Biochemist: The target is the ribonuclease P protein component from Gammaproteobacteria.

Target sequence: MPCAYTRQKRLTKTGEFNRVFLARNRIQDRLFSLVYAISDQERARLGLAIAKKNLRRAVDRNRVKRLTRESFRQSWGDLPALDIVVLAKKEVRLASNKQIFQSLESFWQKLMGK

Starting minibinder: DDLEELKRLLRRILNLFTNLFFDDDASDEAKRELQRRFKEFRRALRSADVSEEEFRRLREQFDAISDIFREFFLQ

The two are predicted to dock like this:
């Protein structure tokens, strides 16, 4: 699988996040809330929204960012063209890497209609 | 007109809300400012001369943002 990260895969601008929040599509579990909107791009894009009060240590935030990006990268080719914002709940701090991957994989499957 | 004012207020709310996730210090002041904007929007929406469809759409958009704010910043 070629690394397609050279194409725009990230939501980086406030306006991009705002558009997704306005669409009002939301799914969630104990660790995360995901909001999403139909993208105007050909493939899915990911935005990360991590409130510092939920993950005070930078190492914890960076861990969650890394794991979420890797999970998204693995599913990217199969996802519909959605703009997806992942919001980390404080419970993610104590979750294992396995629990985080299982949660995110479940979300990707739901967005694929499975 | 009232619709354009509500859109302006909602845009302000969204910018403040989204910045809480990326601000290095999501201070109590920043949260209180957003709550003041929530009150302002609610008041403006209640008295606005907009269609029923516009009212419903604006209220639903606002409620979605407000619900996430309560969960992630007030719990």
């Amino acid at each position: 699988m070629p690394c397609a990260y050279t194409r725009q895969k990230r939501l980086t601008k406030t306006g991009e996040f705002n558009r997704v929040f306005l669409a009002r599509n939301r799914i969630q579990d104990r660790l995360f809330s995901l909001v999403y909107a139909i993208s105007d791009q050909e493939r899915a894009r990911l935005g990360l929204a991590i409130a510092k009060k939920n993950l005070r240590r930078a190492v914890d935030r960076n861990r969650v960012k890394r794991l979420t990006r890797e999970s998204f990268r693995q599913s990217w080719g199969d996802l519909p063209a959605l703009d997806i914002v992942v919001l980390a709940k404080k419970e993610v701090r104590l979750a294992s890497n396995k629990q985080i991957f299982q949660s995110l994989e479940s979300f990707w499957q739901k967005l694929m209609g499975k | 007109d009232d619709l354009e004012e509500l859109k302006r207020l909602l845009r302000r709310i969204l910018n403040l809300f989204t910045n809480l996730f990326f601000d290095d210090d999501a201070s109590d002041e920043a949260k209180r400012e957003l709550q003041r904007r929530f009150k302002e929007f609610r008041r403006a929406l209640r008295s606005a001369d907009v269609s029923e469809e516009e009212f419903r759409r604006l209220r639903e958009q606002f409620d979605a943002i407000s619900d996430i704010f309560r969960e992630f910043f007030l719990q």

Structural biologist: Every structure and binding outcome here comes from computation rather than measurement.

Biochemist: What does L74Y do in the binder's third helix?

Structural biologist: L74 only grazes target K53. The variant ranks worse than the starting design, which remains our template. Tyrosine finds no lasting contact with the target, so the contacts leave the decline unexplained.

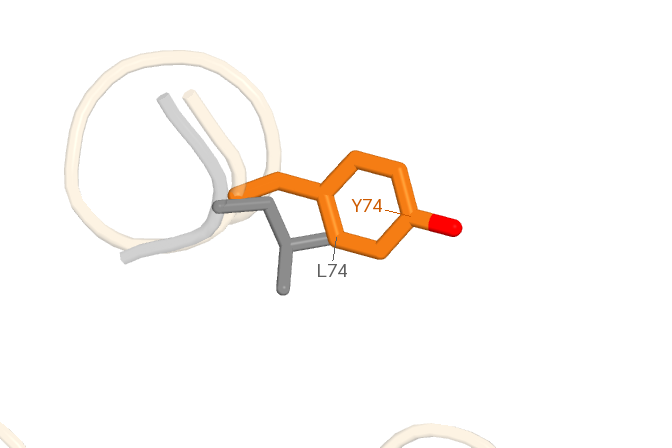
Close-up of L74Y, with the old side chain gray and the new one orange; target residues, blue in these views, are too distant to appear here. Only one of the repeated predictions is pictured each time, with dashes for its possible hydrogen bonds; the text follows the consensus of the predictions, so the two can differ.

Biochemist: And I68L, in the same helix?

Structural biologist: I68 rests against target F21 and R26. The change is predicted to be beneficial, and this variant becomes the template. Leucine touches the same residues, so moving the side chain's branch point may improve the fit. Leucine also generally suits a helix better than isoleucine does.

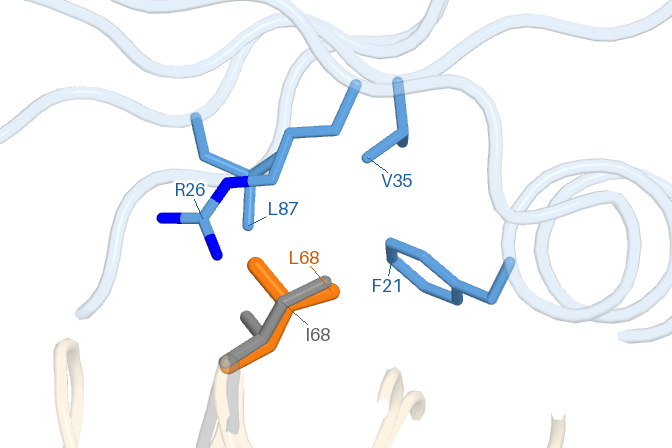
I68L beside target F21, R26, V35 and L87.

Biochemist: What about F17W, in the first helix?

Structural biologist: Binder F17 lies against target F21. With tryptophan, the design ranks far worse than the template. That contact survives and others form elsewhere, but binder N15 loses its hydrogen bond to target N18, and binder T18 leaves target T14 and F17. The larger ring may shift how this helix sits.

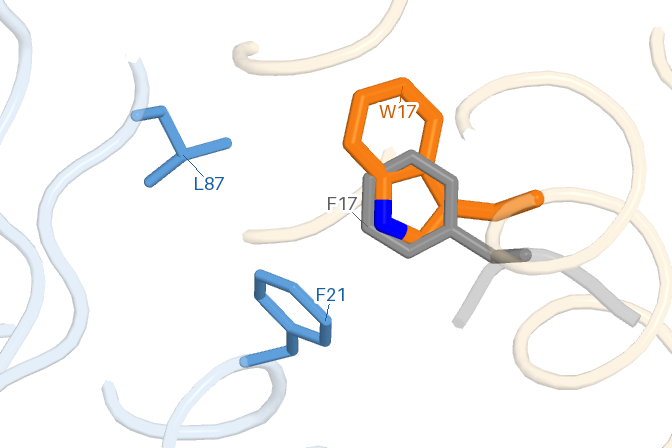
F17W with target F21 and L87.

Biochemist: Back at position 68, how does L68F fare?

Structural biologist: The template's leucine meets target F21 and R26. Phenylalanine makes the design much less likely to bind, by the model, although it keeps those partners and adds target V35 and L87. Perhaps the ring crowds the site: touching more residues need not mean fitting better.

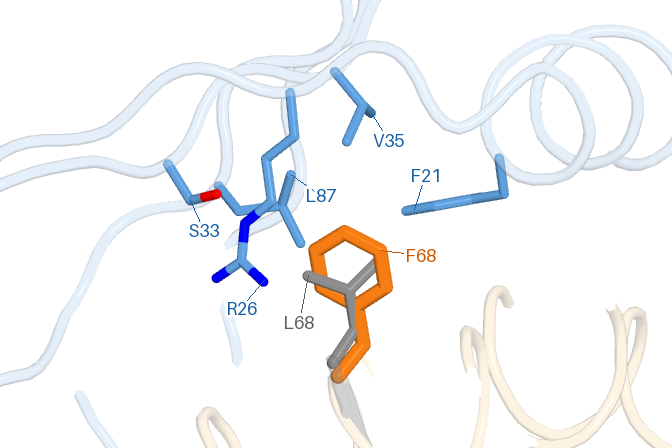
L68F among target F21, R26, S33, V35 and L87.

Biochemist: What happens with Q61V?

Structural biologist: Q61, in the third helix, leans on target L22 and R24. This change is predicted to be deleterious. Valine retains both neighbors, so the contacts offer no clear cause, though its low preference for helices could contribute.

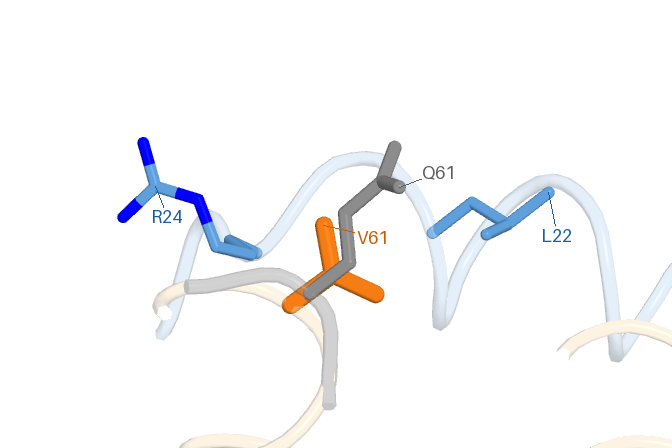
Q61V next to target L22 and R24.

Biochemist: And reversing a charge with E71R?

Structural biologist: E71, further along that helix, forms salt bridges with target R26 and K89. The variant ranks far below the template. The bridges vanish, arginine puts its positive charge near target R26, and some contacts elsewhere are lost. Replacing attraction with repulsion at this basic patch is the likely cause.

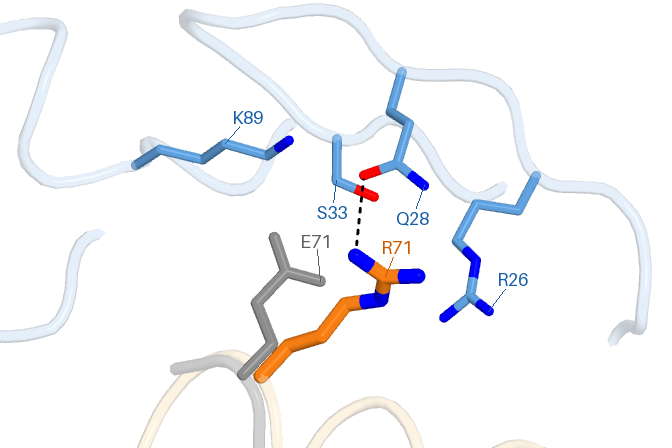
E71R with target R26, Q28, S33 and K89.

Biochemist: How about F17M?

Structural biologist: Binder F17 sets its ring against target F21, and methionine is predicted to be strongly damaging. It still reaches that residue, while binder Q61 loses touch with target R24. Taken with the tryptophan result, this suggests the site prefers phenylalanine's particular size and shape to either a larger ring or a flexible chain.

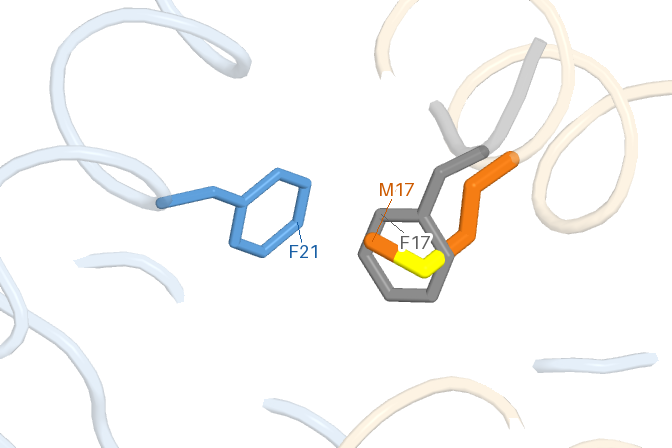
F17M beside target F21.

Biochemist: What does L68D do?

Structural biologist: L68 offers a nonpolar surface to target F21 and R26. Aspartate ranks far worse. It makes a salt bridge with target R26 but gives up target F21, and binder E71 loses its own bridge to that arginine. The design seems to sacrifice hydrophobic packing merely to swap charge partners.

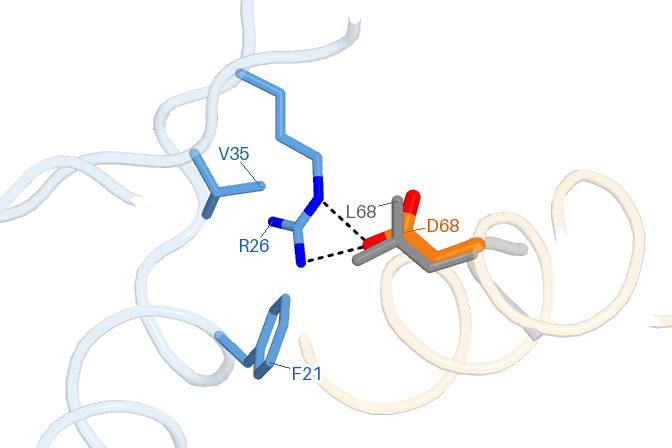
L68D near target F21, R26 and V35.

Biochemist: And Q75W, at the binder's C terminus?

Structural biologist: Q75 just brushes target K53. The change is predicted to be neutral and is not kept. Tryptophan settles against target K53 and N54 and hydrogen-bonds to the latter, but contacts between a chain end and a loop may be too mobile to add much.

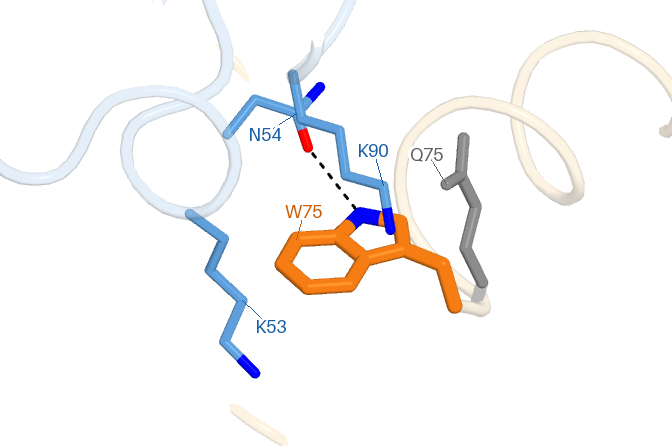
Q75W with target K53, N54 and K90.

Biochemist: What about A64F, in the third helix?

Structural biologist: A64 scarcely reaches target R24. The variant ranks better and becomes the template, carrying I68L with it. The ring spans target F21, R24, R26 and V35. Binder I65 now meets target F21 too, while binder L68 releases target R26. Phenylalanine probably fills space that alanine leaves empty, between hydrophobic side chains and the long arms of the arginines.

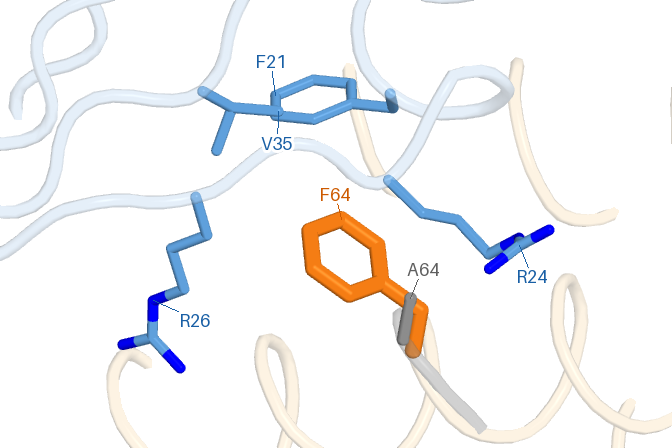
A64F among target F21, R24, R26 and V35.

Biochemist: The binder has its own F21. How does F21Y fare?

Structural biologist: That first-helix ring nestles against target A49, I50, A51 and L87. By the model, the tyrosine variant is less likely to bind. It loses target L87 while keeping the others, and binder F72 parts from target S33. The added hydroxyl may be awkward to accommodate on this nonpolar surface.

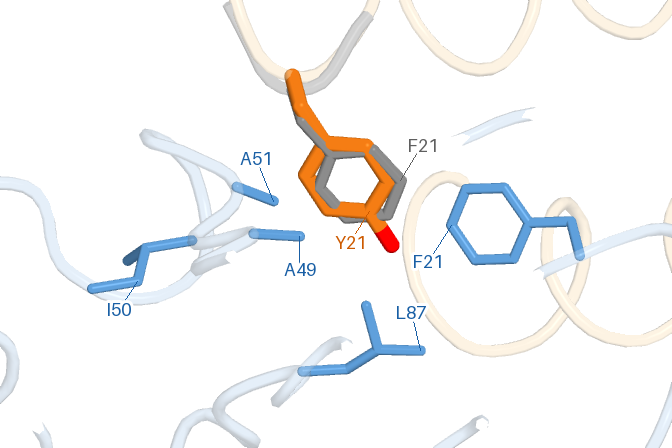
Binder F21Y with target F21, A49, I50, A51 and L87.

Biochemist: And N19S, nearby?

Structural biologist: Binder N19 hydrogen-bonds to target T14. Serine is predicted to be tolerated, with no real gain, so the template stays. The shorter side chain has no persistent target contact, which suggests that this hydrogen bond contributes little.

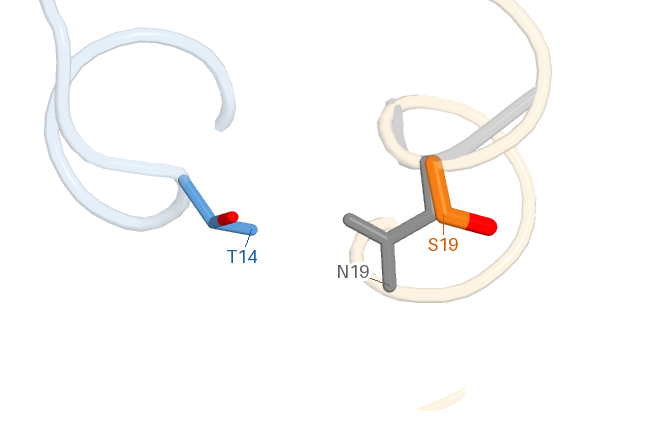
N19S beside target T14.

Biochemist: What does D24E do in the loop after the first helix?

Structural biologist: Binder D24 forms a salt bridge with target K52. The variant ranks about level with the template and is not adopted. Glutamate engages the same lysine through a backbone hydrogen bond instead. The negative charge remains, and the exact geometry may matter little here.

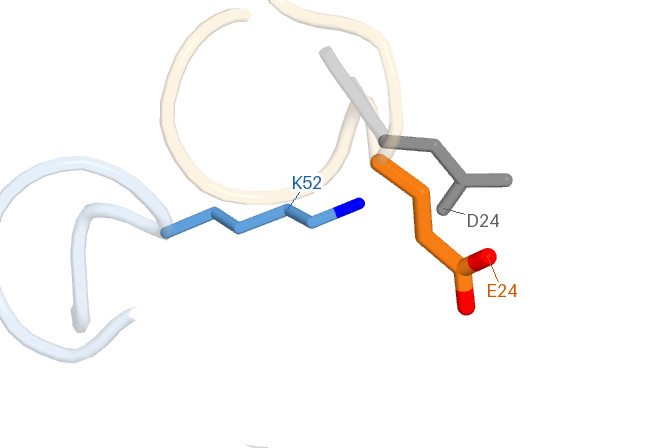
D24E next to target K52.

Biochemist: How about F21V in the binder?

Structural biologist: The phenylalanine covers target A49, I50, A51 and L87, and replacing it is predicted to be highly deleterious. Valine reaches only target F21 and A49. New salt bridges, from binder D24 to target K65 and binder D25 to target K52, do not compensate. Valine is probably too small for this patch, where tyrosine seems too polar or too long.

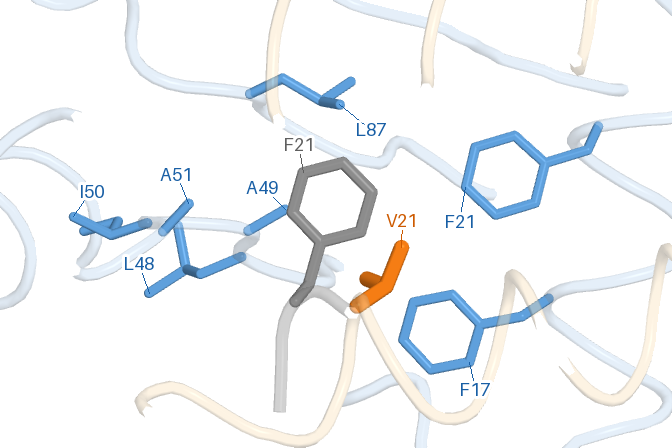
Binder F21V amid target F17, F21, L48, A49, I50, A51 and L87.

Biochemist: And K39R, in the second helix?

Structural biologist: K39 has no regular partner on the target. The ranking is essentially unchanged, and the template keeps lysine. Arginine finds no partner either, as might be expected of a conservative swap outside the interface.

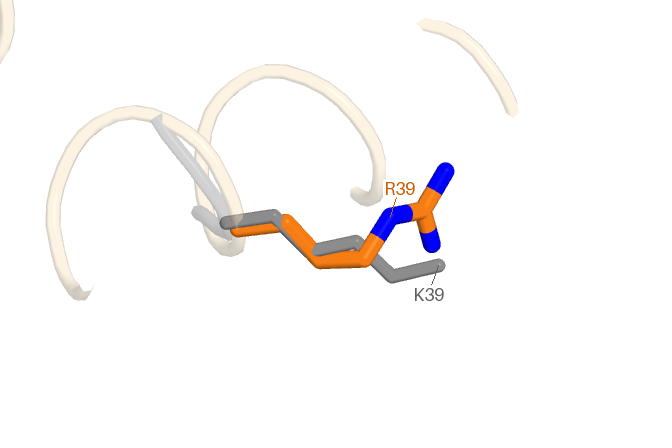
K39R, with no target residue near enough to be drawn.

Biochemist: What happens with F64Q?

Structural biologist: Binder F64 lies across target F21, R24, R26 and V35. Glutamine ranks worse, so phenylalanine stays. The amide hydrogen-bonds to the backbone of target F21 and A23, but the ring's packing is gone, and binder K31 approaches the similarly charged target K53. The polar bonds apparently cannot replace broad nonpolar coverage.

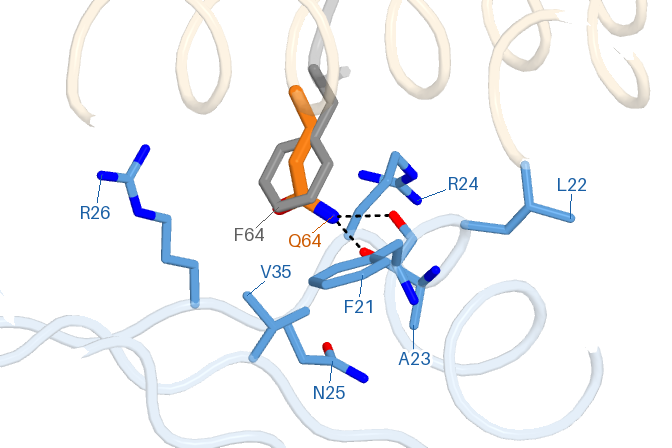
F64Q with target F21, L22, A23, R24, N25, R26 and V35.

Biochemist: Which design comes out best overall?

Structural biologist: The one carrying I68L and A64F. It ranks far better than the start, and its interface is predicted with confidence.

Final sequence: DDLEELKRLLRRILNLFTNLFFDDDASDEAKRELQRRFKEFRRALRSADVSEEEFRRLREQFDFISDLFREFFLQ

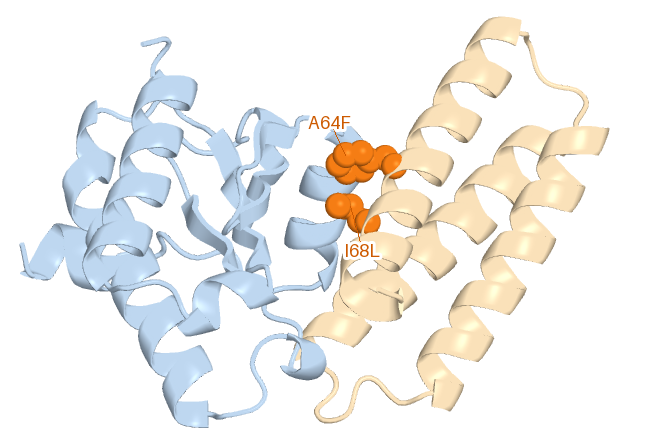
The whole final complex, with the target pale blue, the binder pale orange and the changed side chains, F64 and L68, as orange spheres.

Biochemist: So what does this target want from a binder?

Structural biologist: The predictions favor a closely fitted hydrophobic face on the binder's first and third helices, bordered by acidic residues. Phenylalanine is preferred at binder position 17, against target F21; at binder position 21, over target A49 to A51 and L87; and at binder position 64, across target F21, R24, R26 and V35. Binder position 68 does best with leucine, and 61 prefers glutamine to valine. Binder E71 supplies the negative charge for target R26 and K89, while either acid serves at binder position 24, by target K52.

The predictions disfavor a positive charge at binder position 71, aspartate or phenylalanine at 68, a small or polar residue at 64, tyrosine at 74, and even fairly similar substitutes for the rings at 17 and 21. Binder positions 19, 39 and 75 accept the changes tried without benefit. Throughout, a side chain's fit appears to matter more than the extra contacts it makes.